The target is an HTH hxlR-type domain-containing protein.

Target sequence: MDNLDKKVVECPVNLAVNLINKKWTIQILRDIFFGKTHFNEFKENKSVSNKVLSECLKEMEENRLIKKITSPDKTNTEYQLTSLGKSMNRVLYELAMFTLNNEISDKYYTEETKNDLKQSFKRTLDIK

Starting nanobody, numbered sequentially along the chain: QVQLVESGGGLVQPGGSLRLSCVASGFTFSTGKINSMGWFRQAPGKEREGLSLIFLRSGGATSYSDSVKGRFTISRDNAKNTVYLQMNSLKPEDTAVYYCVAIRLSSNLLPFYWGQGTQVTVSS

Predicted structure:
């Protein structure tokens, strides 16, 4: 008989949050969408140890959000989004739009700047 | 300091083509100081529209607004520190000042660097 009728199902929001609720995961995803690819770029201006950053990247790789790409001559290692990682683009976009479309942002930006930011996020995240 | 200088604007007939250039100084594309470059435009009485971006690393991925996809192509020449916008099948509604932009993500800040703009006019 079908066990799904008798089992508690996991909330889809909770499943998504579990992938991204570590301290640096969303910020690293944002960084990669903005074109950063290297460990030292992710570390720039973050209060994060090498160990903590390395563990975060490893977990993101294990969760299939990113992949590590090493050049043939082994002098260059980059992190890139997988297809799954790229599908987080809408999530990042909606986080930005929540801020930009509500009075939260009024003390930070002029209307012209809000428009420029919205347009920039659409292009950066490849939103239609 | 980051400086962007556009060129290649002008008057063109509908259906024509133009190629815009944006020469960057104050950084090199390979250093990762600037994450992406691209093109915005502003027609009289309208808000600026983000047309296209190219990422300077990560394989050079590109993005286009629906209004220009298929007609405009962004590209770069790393040796010349230059980004291009090839504009084909131009229409009167493409008439605008075209701005080169450079975008840097610096942790909690997102500085934009703008060129002075170049006028493109599409009219018969």
């Amino acid at each position: 008989m079908d066990n799904l009728d008798k089992k508690v199902v996991e909330c889809p929001v909770n499943l998504a949050v579990n992938l991204i609720n570590k301290k640096w995961t969303i910020q690293i995803l944002r960084d990669i969408f903005f074109g950063k690819t290297h460990f030292n770029e992710f570390k720039e201006n973050k209060s994060v140890s090498n160990k903590v950053l390395s563990e975060c990247l490893k977990e993101m790789e294990e969760n299939r959000l990113i992949k590590k790409i090493t050049s043939p001559d082994k002098t260059n290692t980059e992190y890139q989004l997988t297809s799954l990682g790229k599908s987080m683009n809408r999530v990042l976009y909606e986080l930005a739009m929540f801020t930009l479309n509500n009075e939260i942002s009024d003390k930070y930006y002029t209307e012209e700047t809000k428009n420029d930011l919205k347009q920039s996020f659409k292009r950066t995240l490849d939103i239609k | 300091q980051v400086q962007l200088v556009e060129s290649g604007g002008g008057l063109v007939q509908p259906g024509g083509s133009l190629r815009l250039s944006c020469v960057a100084s104050g950084f090199t594309f390979s250093t990762g100081k600037i994450n992406s470059m691209g093109w915005f435009r502003q027609a009289p009485g309208k808000e600026r529209e983000g047309l296209s971006l190219i990422f300077l690393r990560s394989g050079g991925a590109t993005s286009y607004s629906d209004s220009v996809k298929g007609r405009f192509t962004i590209s770069r020449d790393n040796a010349k520190n230059t980004v291009y916008l090839q504009m084909n099948s131009l229409k009167p509604e493409d008439t605008a000042v075209y701005y080169c932009v450079a975008i840097r993500l610096s942790s909690n800040l997102l500085p934009f660097y703008w060129g002075q703009g170049t006028q493109v006019t599409v009219s018969s």

All structures and binding outcomes described here are computed predictions, not measurements.

The first trial makes A61->R in the binder's CDR2, where the alanine has no lasting contact with the target. Predicted binding is improved, and the mutation is kept. R61 hydrogen-bonds to the backbone of target F33 and T124, so its longer reach may help, though the bonds need not be the whole explanation.

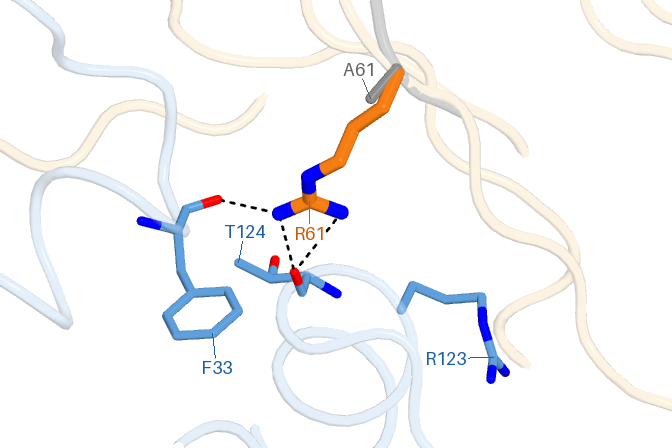
A61->R, with the old side chain gray, the new one orange, and target F33, R123 and T124 blue. Only one of the repeated predictions is pictured each time, with dashes for its possible hydrogen bonds; the text goes by what most predictions agree on, which may be fewer bonds.

Next, S107->G removes a CDR3 side chain that rests against target N45 and hydrogen-bonds to it. This improves predicted binding and is carried forward. The G107 backbone bonds to target R30, while binder R104 and S106 engage target E44 and N45, respectively. Glycine's flexibility probably lets the loop settle differently.

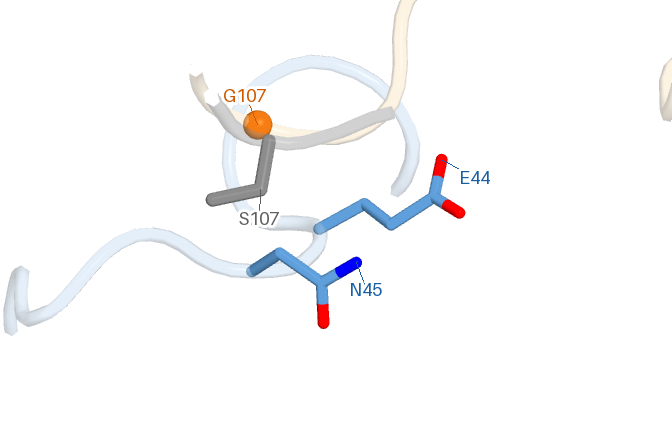
S107->G beside target E44 and N45.

R104->S replaces the CDR3 arginine that now forms a salt bridge with target E44. Predicted binding is unchanged, so R104 stays. The serine finds no steady partner, which suggests that the bridge contributes little.

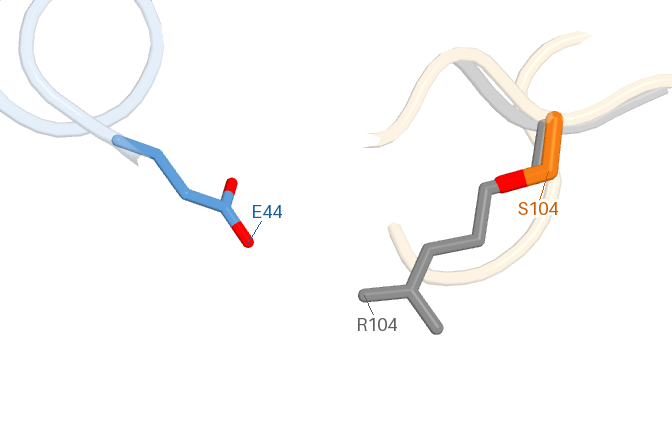
R104->S with target E44.

F112->L alters a CDR3 residue lying against target L117 and S120. The variant is level with the best design so far in predicted binding and is not adopted. Leucine meets target D116 instead, while binder F40 and L110 take over the vacated contacts, perhaps compensating for the ring.

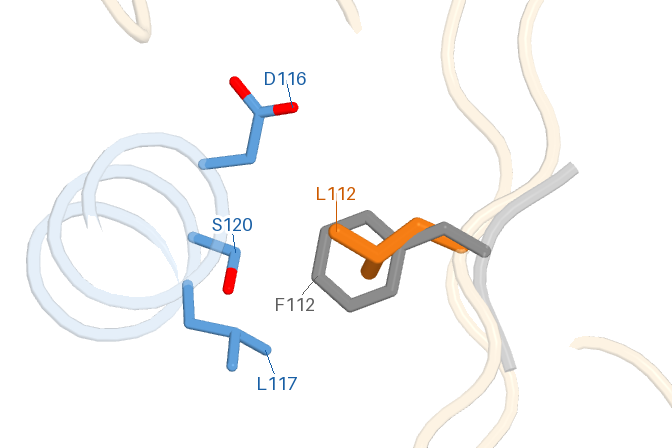
F112->L near target D116, L117 and S120.

T28->N + S58->A + F112->L combines that substitution with mutations at CDR1 and CDR2 positions lacking steady target contacts. Predicted binding is again unchanged, and none is kept. N28 and A58 remain unengaged, which may explain their lack of effect, and L112 again touches target D116.

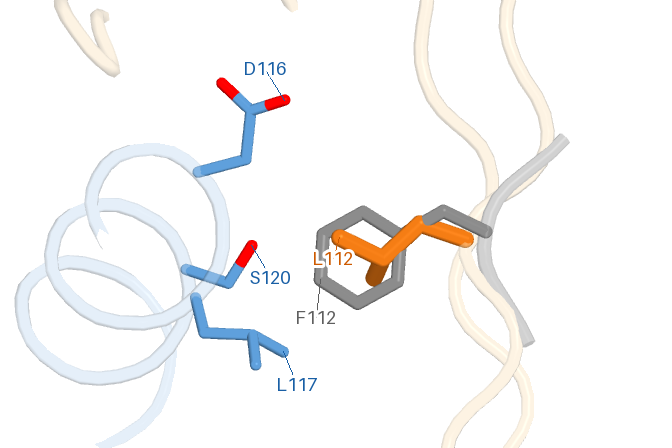
F112->L from this combination, with target D116, L117 and S120.

In N35->P + G107->N + N108->D, the original CDR1 asparagine only grazes target F34 and K36, whereas both CDR3 residues hydrogen-bond to target R30. Predicted binding is reduced, and the set is dropped. P35 lies against target F34 and G35, and N107 bonds to target N45, but both bonds to R30 disappear. That loss is a plausible cause, although no single mutation can be blamed.

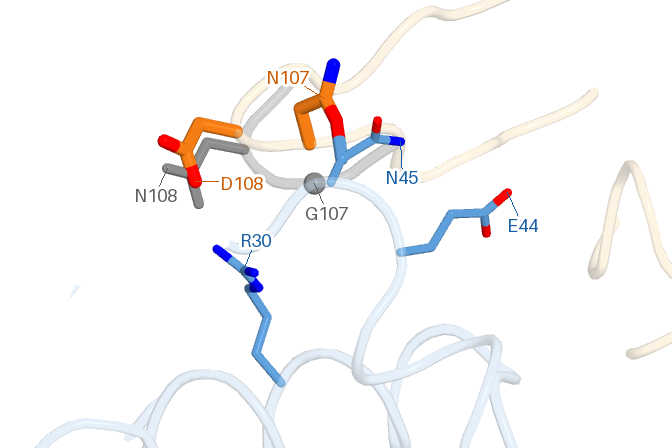
G107->N + N108->D among target R30, E44 and N45.

L110->I reshapes a CDR3 side chain nestled against target F34 and F121. With predicted binding unchanged, leucine remains. Isoleucine reaches the same two rings, so either hydrophobic shape appears adequate.

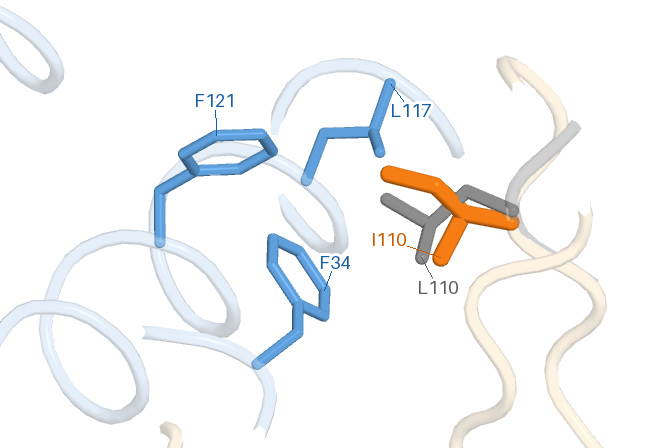
L110->I with target F34, L117 and F121.

The next trial is F29->L + S106->P + F112->L. Binder F29, in CDR1, has no steady contact, S106 bonds to target N45, and F112 meets target L117 and S120. Predicted binding is greatly reduced, and all three are discarded. L29 stays unengaged, L112 moves to target D116, and P106 merely brushes N45. Binder L105 also loses its backbone bond to target K36. Since F112->L alone is neutral, distortion of CDR3 by the rigid proline is a reasonable, unproven explanation.

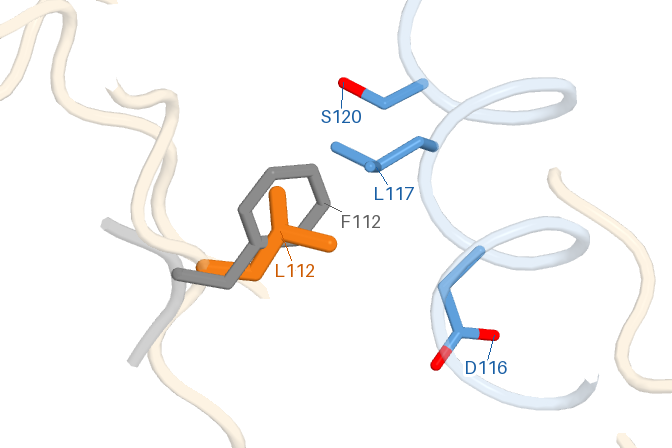
The F112->L component, beside target D116, L117 and S120.

R104->Y + G107->Q + F112->H changes CDR3 residues that contact target E44, R30, and the L117 and S120 pair, respectively. Predicted binding holds steady, so the best design so far stands. Y104 hydrogen-bonds to target N45, and H112 to target S120. Q107 keeps the backbone bond to R30 and adds one from its side chain, suggesting that this link may matter more than glycine itself.

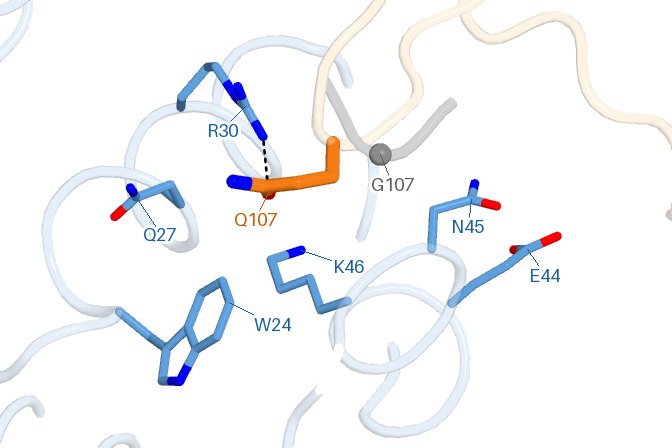
G107->Q amid target residues including R30, N45 and K46.

F55->Y adds a hydroxyl to a CDR2 ring that sits against target F34 and T124. The result is reduced predicted binding, and phenylalanine is retained. Tyrosine contacts target F33, F34 and G35 and bonds to the F33 backbone, which binder R61 releases. It also leaves T124, a loss that the new polar contact may not repay.

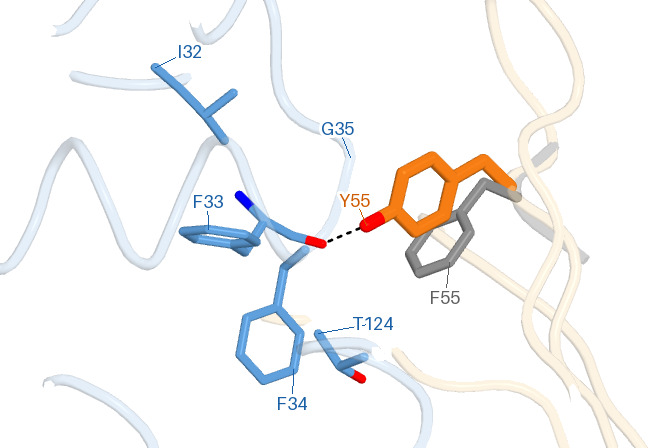
F55->Y near target F33, F34, G35 and T124.

L105->Y enlarges a CDR3 residue that touches target R30, D31, F34 and K36 and bonds to K36 through its own backbone. Predicted binding is reduced, so the mutation is set aside. Tyrosine keeps all four neighbours and hydrogen-bonds to R30 and D31, but the K36 bond and several nearby loop contacts vanish. The bulky ring probably displaces the loop.

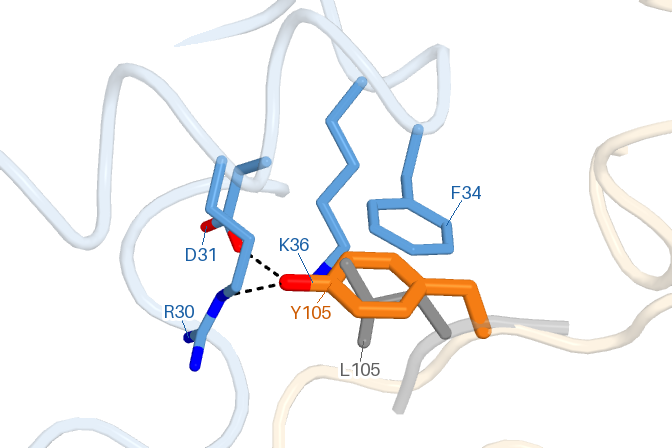
L105->Y among target R30, D31, F34 and K36.

F55->W puts a larger ring at the binder position touching target F34 and T124. Predicted binding is unchanged, and F55 stays. Tryptophan bonds to the backbone of target F33 and F34 while remaining against T124. Keeping that contact may be why it fares better than tyrosine.

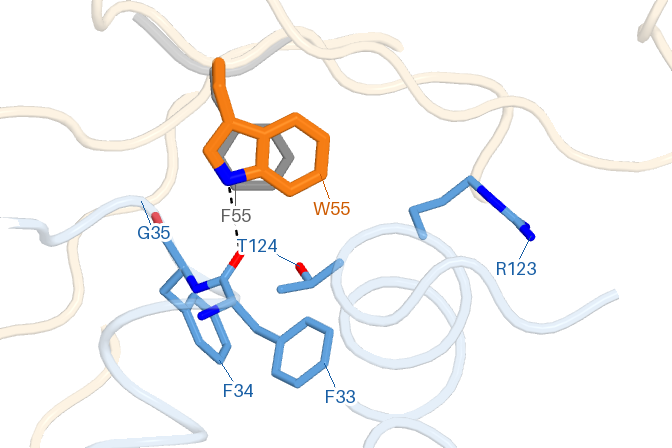
F55->W with target F33, F34 and T124.

R57->S + R61->Y + F112->H involves two binder loops. R57 forms a salt bridge with target E41 and bonds to target H38, R61 bonds to target F33 and T124, and F112 covers target L117 and S120. A large reduction in predicted binding follows, and nothing is kept. The binder shifts on the target, with Y61 bonding to target D126 and neither S57 nor H112 holding a contact. Losing both arginines may unseat CDR2, but the three effects cannot be separated.

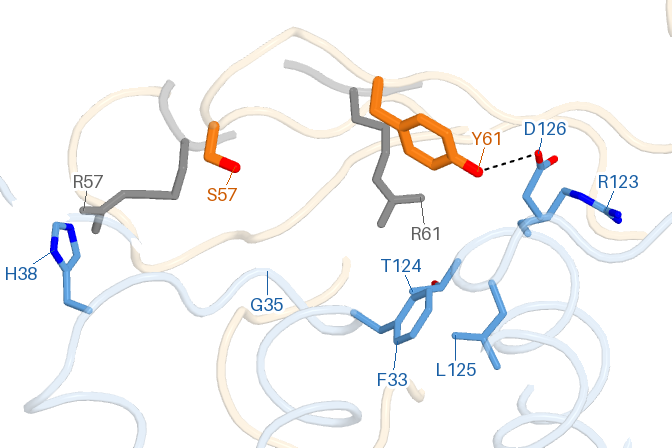
R57->S + R61->Y near target F33, H38, T124 and D126.

F29->L + L105->I + F112->L changes the unengaged CDR1 residue, the leucine amid target R30, D31, F34 and K36, and the ring on target L117 and S120. Predicted binding is improved, and all three are carried forward. I105 gives up D31 but preserves the backbone bond to K36, L112 meets target D116, and L29 remains free of the target. Binder S106 and G107 gain bonds to target E44. Isoleucine may seat the loop better, although no variant isolates its effect.

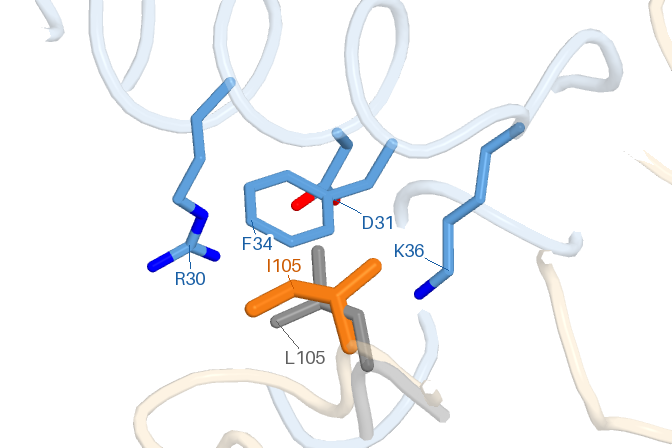
L105->I with target R30, D31, F34 and K36.

R61->N shortens the CDR2 side chain that reaches the backbone of target F33 and T124. This leaves predicted binding unchanged, and arginine is retained. Asparagine makes no steady contact, so those bonds seem dispensable in this background. The contacts do not explain why it matches arginine when alanine falls short.

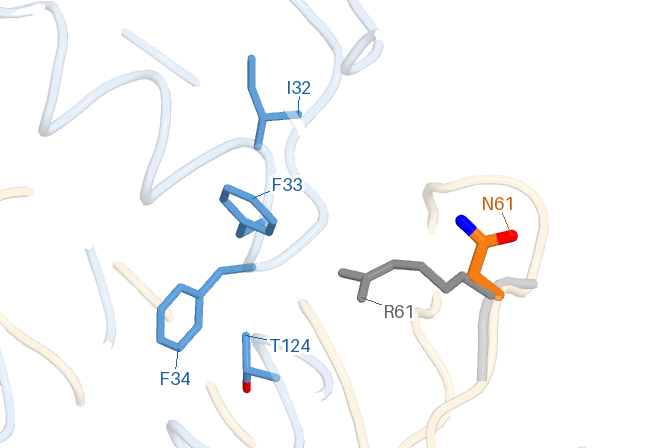
R61->N near target F33, F34 and T124.

I105->Y replaces the isoleucine lying against target R30, F34 and K36. Relative to the best design so far, predicted binding is reduced, and I105 stays. Tyrosine again bonds to target R30 and D31 while losing the backbone bond to K36, and binder R104 and S106 let go of target E44. Crowding of the loop is again the likely reason.

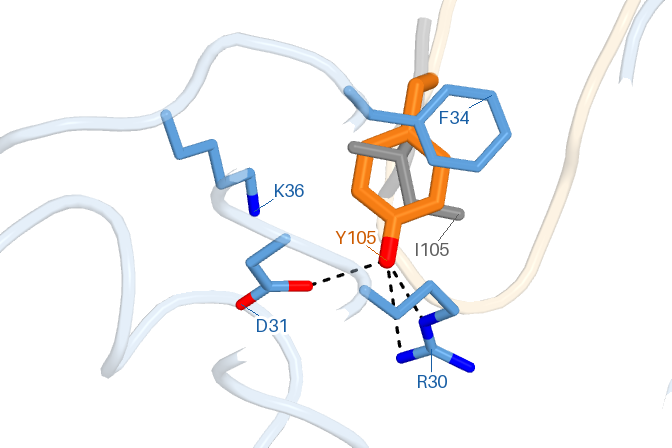
I105->Y among target R30, D31, F34 and K36.

The best design overall carries F29->L + A61->R + L105->I + S107->G + F112->L. Its predicted binding is greatly improved over the start, and its interface is modelled with confidence.

Final sequence: QVQLVESGGGLVQPGGSLRLSCVASGFTLSTGKINSMGWFRQAPGKEREGLSLIFLRSGGRTSYSDSVKGRFTISRDNAKNTVYLQMNSLKPEDTAVYYCVAIRISGNLLPLYWGQGTQVTVSS

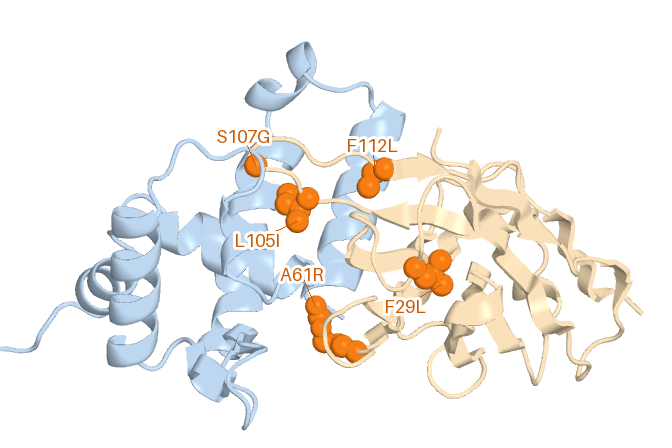
The final complex, with the target pale blue, the binder pale orange, and side chains that differ from the start as orange spheres.

The predictions favor a binder that surrounds target F34 with hydrophobic side chains: phenylalanine at binder position 55 (tryptophan is tolerated), and leucine or isoleucine at 105 and 110. They also favor a CDR3 whose backbone can bond to target R30, K36 and E44, as it does with I105 and G107. At binder position 61, arginine is preferred to alanine, though asparagine serves as well in the final background, and positions 104 and 112 accept varied side chains. The modelled framework adds contacts that no trial tests directly, including salt bridges from binder R48 to target E112 and D116.

The predictions disfavor tyrosine at binder positions 55 and 105, despite its extra hydrogen bonds. They also caution against combinations that put proline at 106, remove both CDR2 arginines, or break the bonds from both 107 and 108 to target R30.